The target is the flavin-binding protein dodecin.

Target sequence: MSDHVYKQIELTGSSTQSIQHAIENAIEKASRTLRNLHWFEVTDTRGHIESGKVIHWQVSLKVGLRIED

Starting antibody Fv, with heavy (HC) and light (LC) chains each numbered sequentially: VH: EVQLVESGGGLVQPKGSLKLSCATSGFTFSKYFMHWVRQAPGKDLEWVARIDSKKYKYATYYAASVKDRITISRDDSQSMLYLEMNSLRSEDTAMYYCVRDKDSESIVLPAFWGQGTTLTVSS VL: EIQMTQTTSSLSASLGDRVTISCRASQDVQDILNWYQQQPDGAVKLLIYYASKLQSGVPSRFSGSGSGTDYSLTITNLEQEDIATYFCQQSFEVPLTFGGGTKLEIK

Computed backbone of the complex, before any changes:
Amino acid sequence: MSDHVYKQIELTGSSTQSIQHAIENAIEKASRTLRNLHWFEVTDTRGHIESGKVIHWQVSLKVGLRIED
Amino acid sequence: EVQLVESGGGLVQPKGSLKLSCATSGFTFSKYFMHWVRQAPGKDLEWVARIDSKKYKYATYYAASVKDRITISRDDSQSMLYLEMNSLRSEDTAMYYCVRDKDSESIVLPAFWGQGTTLTVSS
Amino acid sequence: EIQMTQTTSSLSASLGDRVTISCRASQDVQDILNWYQQQPDGAVKLLIYYASKLQSGVPSRFSGSGSGTDYSLTITNLEQEDIATYFCQQSFEVPLTFGGGTKLEIK
């Protein structure tokens, strides 16, 4: 990360499958308009429980967008 | 100097088809995302479609209002951008701008605009 | 999709004035917001990107500010060439969307 300036954006991803998939969904959607995403930091993880099972994951992220020039 | 020159506009009947072209020069076309943006007379600017560069596998994105009727494409060897439109409607009457993205490595950003070509769908 | 609203459709000002044009997004666009100038003949030019970054070749009397859902374009020392319509546009998500524009006239 040396010699670079980053703008941080905040995303929340969700998935019925896993924490990893929730993160990947958020990054995929953001990448449709933001092309220079370099790092992320998980800031919160939540899940919805129904009948003793986790059925849904939500993961909040800070994502670094590298600014060129 | 960056140049974007649209052509292929004109008068078309409803339900007709048309293909707009944009000839580009002054930059390495294959490295840039390209957009079409339109403006109906007296109306807001409306983003229509985007096609990504070769590095991003030419991914395409469309506004909901035109999806399934419009195809954006590019020819990197000829530095040409295209917009093929089918099943034309009166609401497609507009000035159509060819737009180069600023920097495909940052954000998606319509930055350098051509002068536009006019499409009129007769009513 | 994200709606961009410019509630002022037209402004009148005098040469040398300072004017501020407002833009509101229907949800947080996290500074991924741009400003454009459209001349009366239809020519469009990018002025500001990332809410506040000045595009190369644009005079420094143009500036952008704001955050979240509320953004502004400020023009100081208004000149004749600034007679145009000004649009905001978000690049946070697809589809890209524009505001309705604010037409600036010199009285």

All structures and effects here come from computation, not from experiment.

The first mutant changes S to D at position 106 in CDR3 of the HC. Its predicted outcome is a more stable complex. The backbone hydrogen bond to target R35 remains, and the aspartate, a good acceptor, adds one to N36 in the same target loop. LC Y50 also gains a bond to N36, and LC Q30 to target K7. This mutant becomes the template, the best design so far, on which further edits are made.

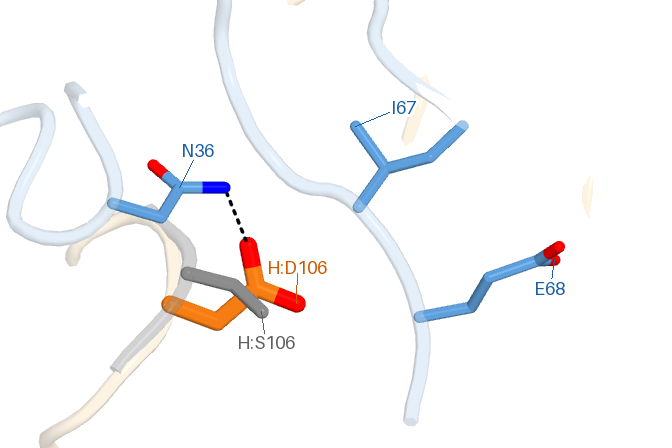
HC S to D at position 106 near target N36, I67 and E68, with the old side chain gray, the new one orange and the target blue. Each close-up shows one of several predicted models, with close polar atoms joined by dashes; the text follows the consensus of the predictions, so the two can differ.

Next come S to N at HC position 104, Y to G at LC position 50 and F to Y at LC position 92. Predicted binding goes down sharply, and no reliable pose emerges. In the template, LC Y50 lies against target K7 and I67 and bonds to N36. Glycine can replace none of this, though the other edits may also contribute.

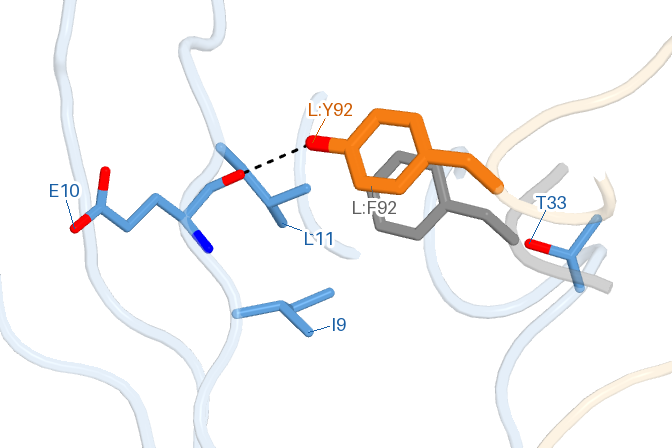
LC F to Y at position 92, with target I9, E10, L11 and T33.

An all-LC mutant takes I to E at position 32, Y to W at 50 and S to W at 91. It is predicted to perform far worse than the template, with no trustworthy placement. LC I32 rests on target K7 and L34, and LC S91 makes a backbone bond to target T33. A charge beside leucine and bulky rings nearby could all be hard to accommodate.

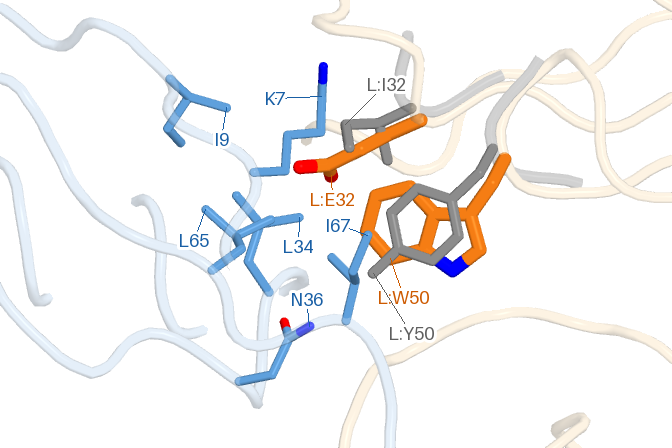
LC Y to W at position 50 and I to E at 32, overlaid on the template's pose with target K7, I9, L34, N36, L65 and I67.

Consider Y to R at HC position 56, with Q to N at LC position 30 and V to E at LC position 94. The predicted outcome is strong destabilization, leaving the pose uncertain. LC Q30 runs along a target strand, touching I9 and bonding to K7 and the E10 backbone, so shorter asparagine may fall short. The new HC arginine could also repel target R35, which the tyrosine contacted.

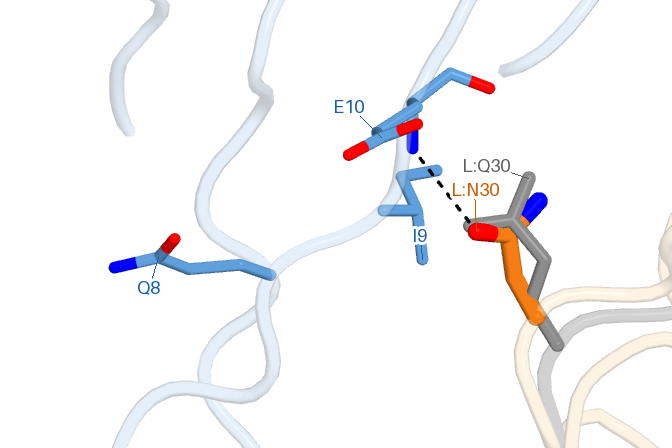
LC Q to N at position 30, with target Q8, I9 and E10.

With E to D at HC position 105, S to N at LC position 91 and F to N at LC position 92, predicted binding drops steeply. No dependable pose is found. HC E105 only grazes the target, whereas both LC residues bond to target T33 through their backbones. Different side chains might unsettle that stretch of LC CDR3.

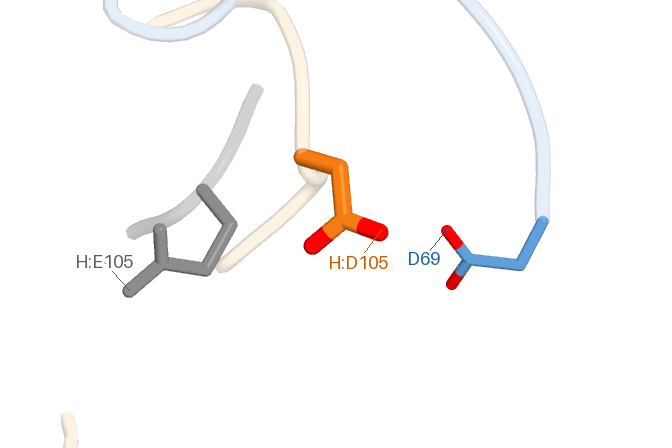
HC E to D at position 105, overlaid on the template's pose with target D69.

The variant with Y to G at HC position 56, I to V at LC position 32 and Y to R at LC position 50 is predicted to perform far below the template. The glycine leaves target R35, and the valine keeps L34 but loses K7. The arginine only brushes K7, a like charge, and gives up I67 and N36. HC D106 loses its N36 bond too. New salt bridges from HC D101 and D103 to R35 apparently cannot compensate.

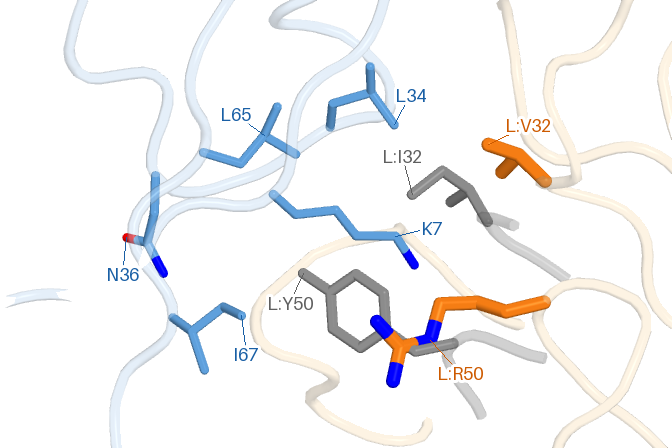
LC Y to R at position 50 and I to V at 32, with target K7, L34, N36, L65 and I67.

The same sites now take Y to M at HC position 56, I to S at LC position 32 and Y to D at LC position 50. The modelled complex is greatly destabilized and has no reliable pose. Aspartate might seem to suit target K7, but both LC edits remove nonpolar surface that covered K7, L34 and I67.

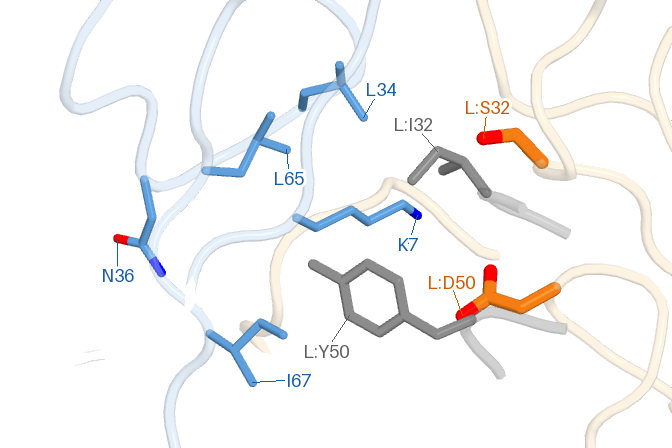
LC Y to D at position 50 and I to S at 32, with target K7, L34, N36, L65 and I67.

Now the LC takes D to E at position 31, E to Y at 93 and V to A at 94. Predicted binding goes up. LC E31 preserves the salt bridge to target K7, and LC A94 touches the target as lightly as valine did. Where glutamate only skimmed target T33, LC Y93 lays its ring against L11 and helix residues K29 and A30. LC F92 also meets L11, while HC Y61 leaves target R32. The added packing plausibly explains the gain, though no edit is tested alone. All three enter the template.

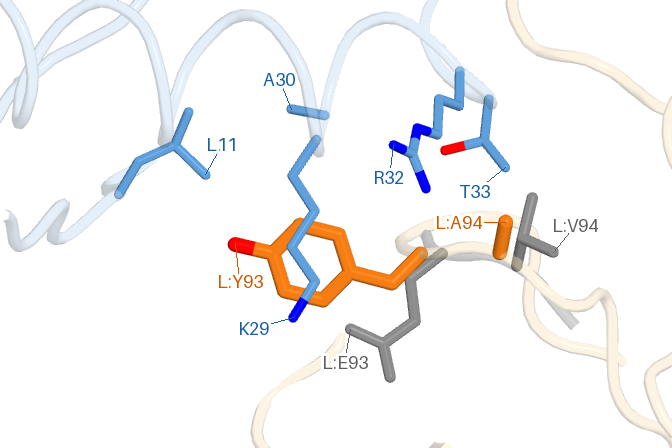
LC E to Y at position 93 and V to A at 94, with target L11, K29, A30, R32 and T33.

A mutant with S to G at HC position 104, I to P at HC position 107 and Y to E at LC position 93 is predicted to fare much worse than the template. Its placement is unresolved. It removes both the isoleucine against target L34 and the ring against the helix, and proline may distort HC CDR3.

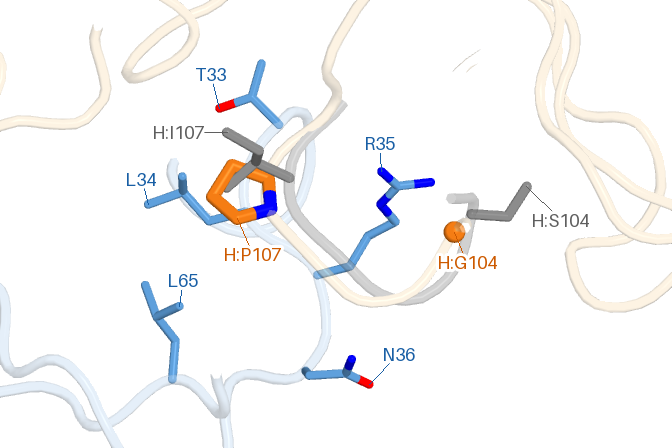
HC I to P at position 107 and S to G at 104, with target T33, L34, R35, N36 and L65.

Take Q to D at position 30, Y to T at 50 and Y to L at 93, all in the LC. The predicted outcome is a far less stable complex, without a credible pose. Aspartate cannot donate a side-chain hydrogen bond to the target strand as glutamine can. Threonine and leucine offer less reach than the tyrosines at target N36 and the helix.

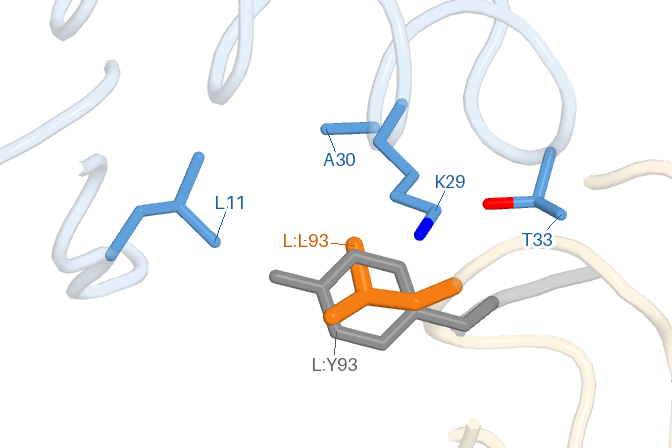
LC Y to L at position 93, with target L11, K29, A30 and T33.

What happens with R to E at position 50, Y to H at 56 and S to P at 104, all in the HC, is that predicted binding rises. HC R50 bonded to the target R32 backbone but sat near the like charge of R35. Neither HC E50 nor H56 holds a steady contact, and HC P104 only grazes R35. HC Y61 and LC A94 now pack against R32, while HC D106 loses its backbone bond to R35. Relief of repulsion is a plausible cause, although proline could also stiffen the loop. These edits join the template.

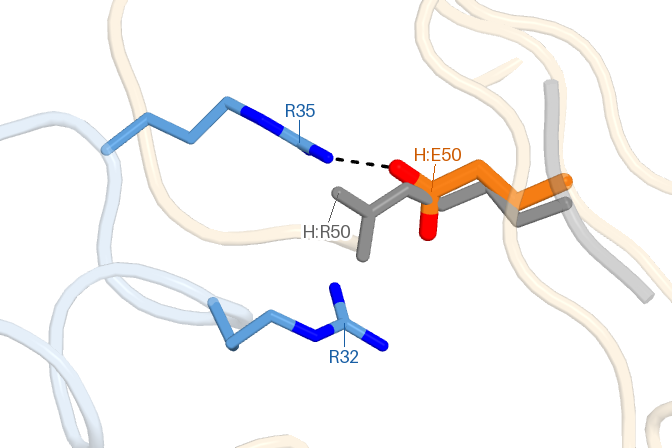
HC R to E at position 50, with target R32 and R35.

The variant with D to Y at HC position 106, I to M at LC position 32 and S to N at LC position 91 is predicted to perform far worse. The tyrosine reaches target R66, I67 and E68 and regains the R35 backbone bond, but forfeits the bond to N36. The methionine loses K7, and the asparagine loses the T33 bond. LC Q30 and Y50 also shed their bonds to K7 and N36. Extra packing seems a poor trade for this network.

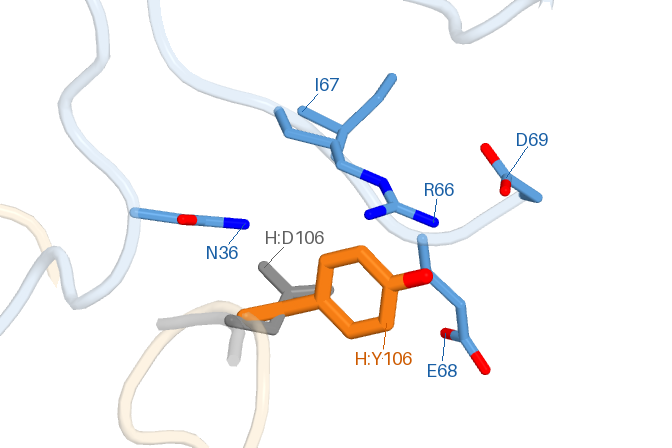
HC D to Y at position 106, with target N36, R66, I67, E68 and D69.

Next are D to N at HC position 103, Q to V at LC position 30 and A to H at LC position 94. They are predicted to destabilize the complex severely, and no pose is convincing. Valine lacks glutamine's amide for bonding to the target strand, and histidine may crowd target R32. HC D103 had only slight contact with target E68.

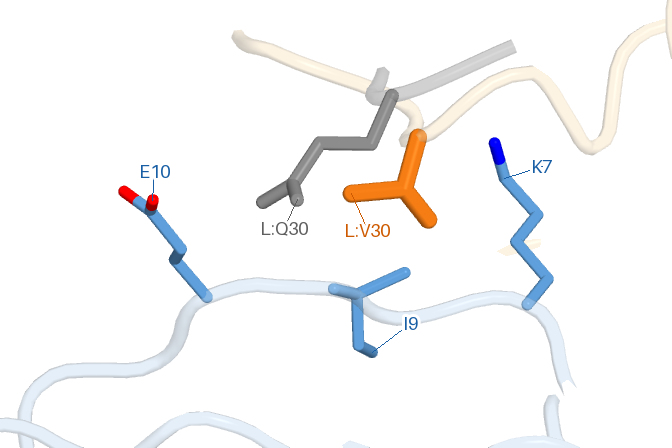
LC Q to V at position 30, overlaid on the template's pose with target K7, I9 and E10.

With F to W at HC position 33, D to Q at HC position 52 and Y to Q at LC position 50, predicted binding falls a long way. The pose is again uncertain. HC F33 packs against target R35, where tryptophan may not fit. HC D52 has no steady contact, but replacing it removes negative charge from that region, while the LC loses its ring against target K7.

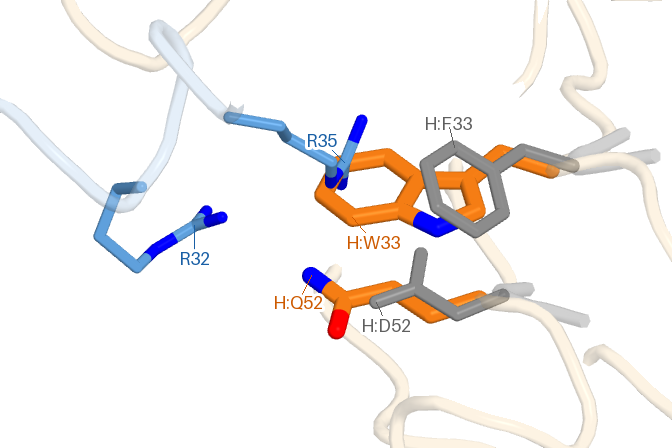
HC F to W at position 33 and D to Q at 52, overlaid on the template's pose with target R32 and R35.

A variant with D to N at HC position 106, Y to T at LC position 50 and Y to D at LC position 93 is predicted to perform worse than the template. The asparagine still bonds to target N36 and adds a backbone bond to R35. The threonine loses K7 and N36, the aspartate trades helix packing for a salt bridge to K29, and LC F92 leaves target L34. The salt bridge seems insufficient to replace the rings.

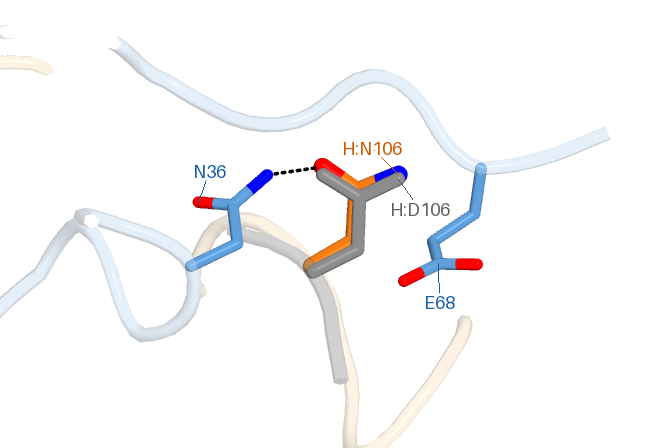
HC D to N at position 106, with target N36 and E68.

Made alone, D to N at HC position 103 is predicted to destabilize the complex. Only a glancing contact with target E68 disappears, so contacts do not explain the result. The decline is smaller than when this edit accompanied changes at LC positions 30 and 94, suggesting that those added to the damage.

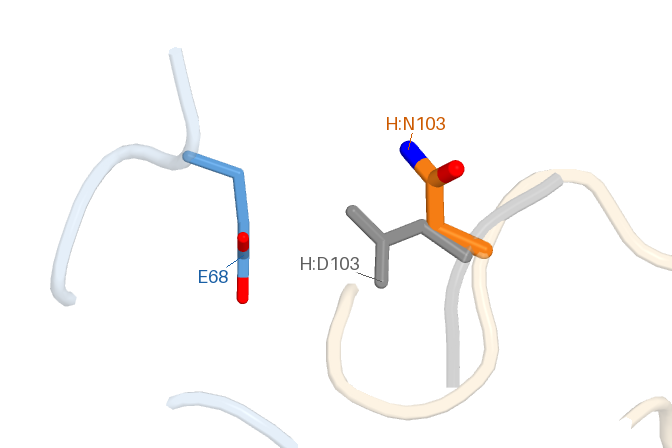
HC D to N at position 103, with target E68.

The best design overall carries HC E50, H56, P104 and D106 with LC E31, Y93 and A94. It has a confidently modelled interface and is predicted to bind far better than the start.

Final sequence: VH: EVQLVESGGGLVQPKGSLKLSCATSGFTFSKYFMHWVRQAPGKDLEWVAEIDSKKHKYATYYAASVKDRITISRDDSQSMLYLEMNSLRSEDTAMYYCVRDKDPEDIVLPAFWGQGTTLTVSS VL: EIQMTQTTSSLSASLGDRVTISCRASQDVQEILNWYQQQPDGAVKLLIYYASKLQSGVPSRFSGSGSGTDYSLTITNLEQEDIATYFCQQSFYAPLTFGGGTKLEIK

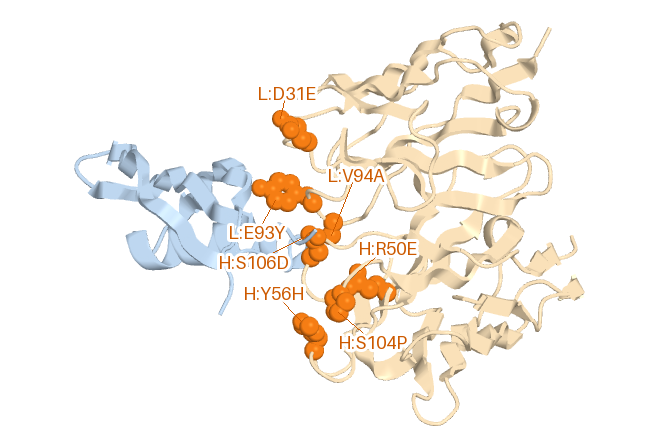
The final complex, with target pale blue, binder pale orange and side chains that differ from the start as orange spheres.

The predictions favor a binder that grips the target's helix end, following loop and neighboring strand together. Along the strand, they favor an amide at LC Q30 and an acid at LC position 31 facing K7. Target N36 is served by an acceptor at HC position 106 and by LC Y50, which also covers K7. Nonpolar HC I107, LC I32 and LC F92 surround L34, while the backbones of HC V108, LC S91 and LC F92 hold T33. Aromatic rings suit the other contacts: LC Y93 on K29 and A30, HC Y61 on R32 beside a small LC A94, and HC F33 on R35.

The predictions argue against positive charge near target R35, neutralizing HC D103, and trading ring packing for salt bridges. Every mutant replacing LC Q30, I32, Y50 or S91 fares worse, although each includes other edits, so these positions are best kept as a group.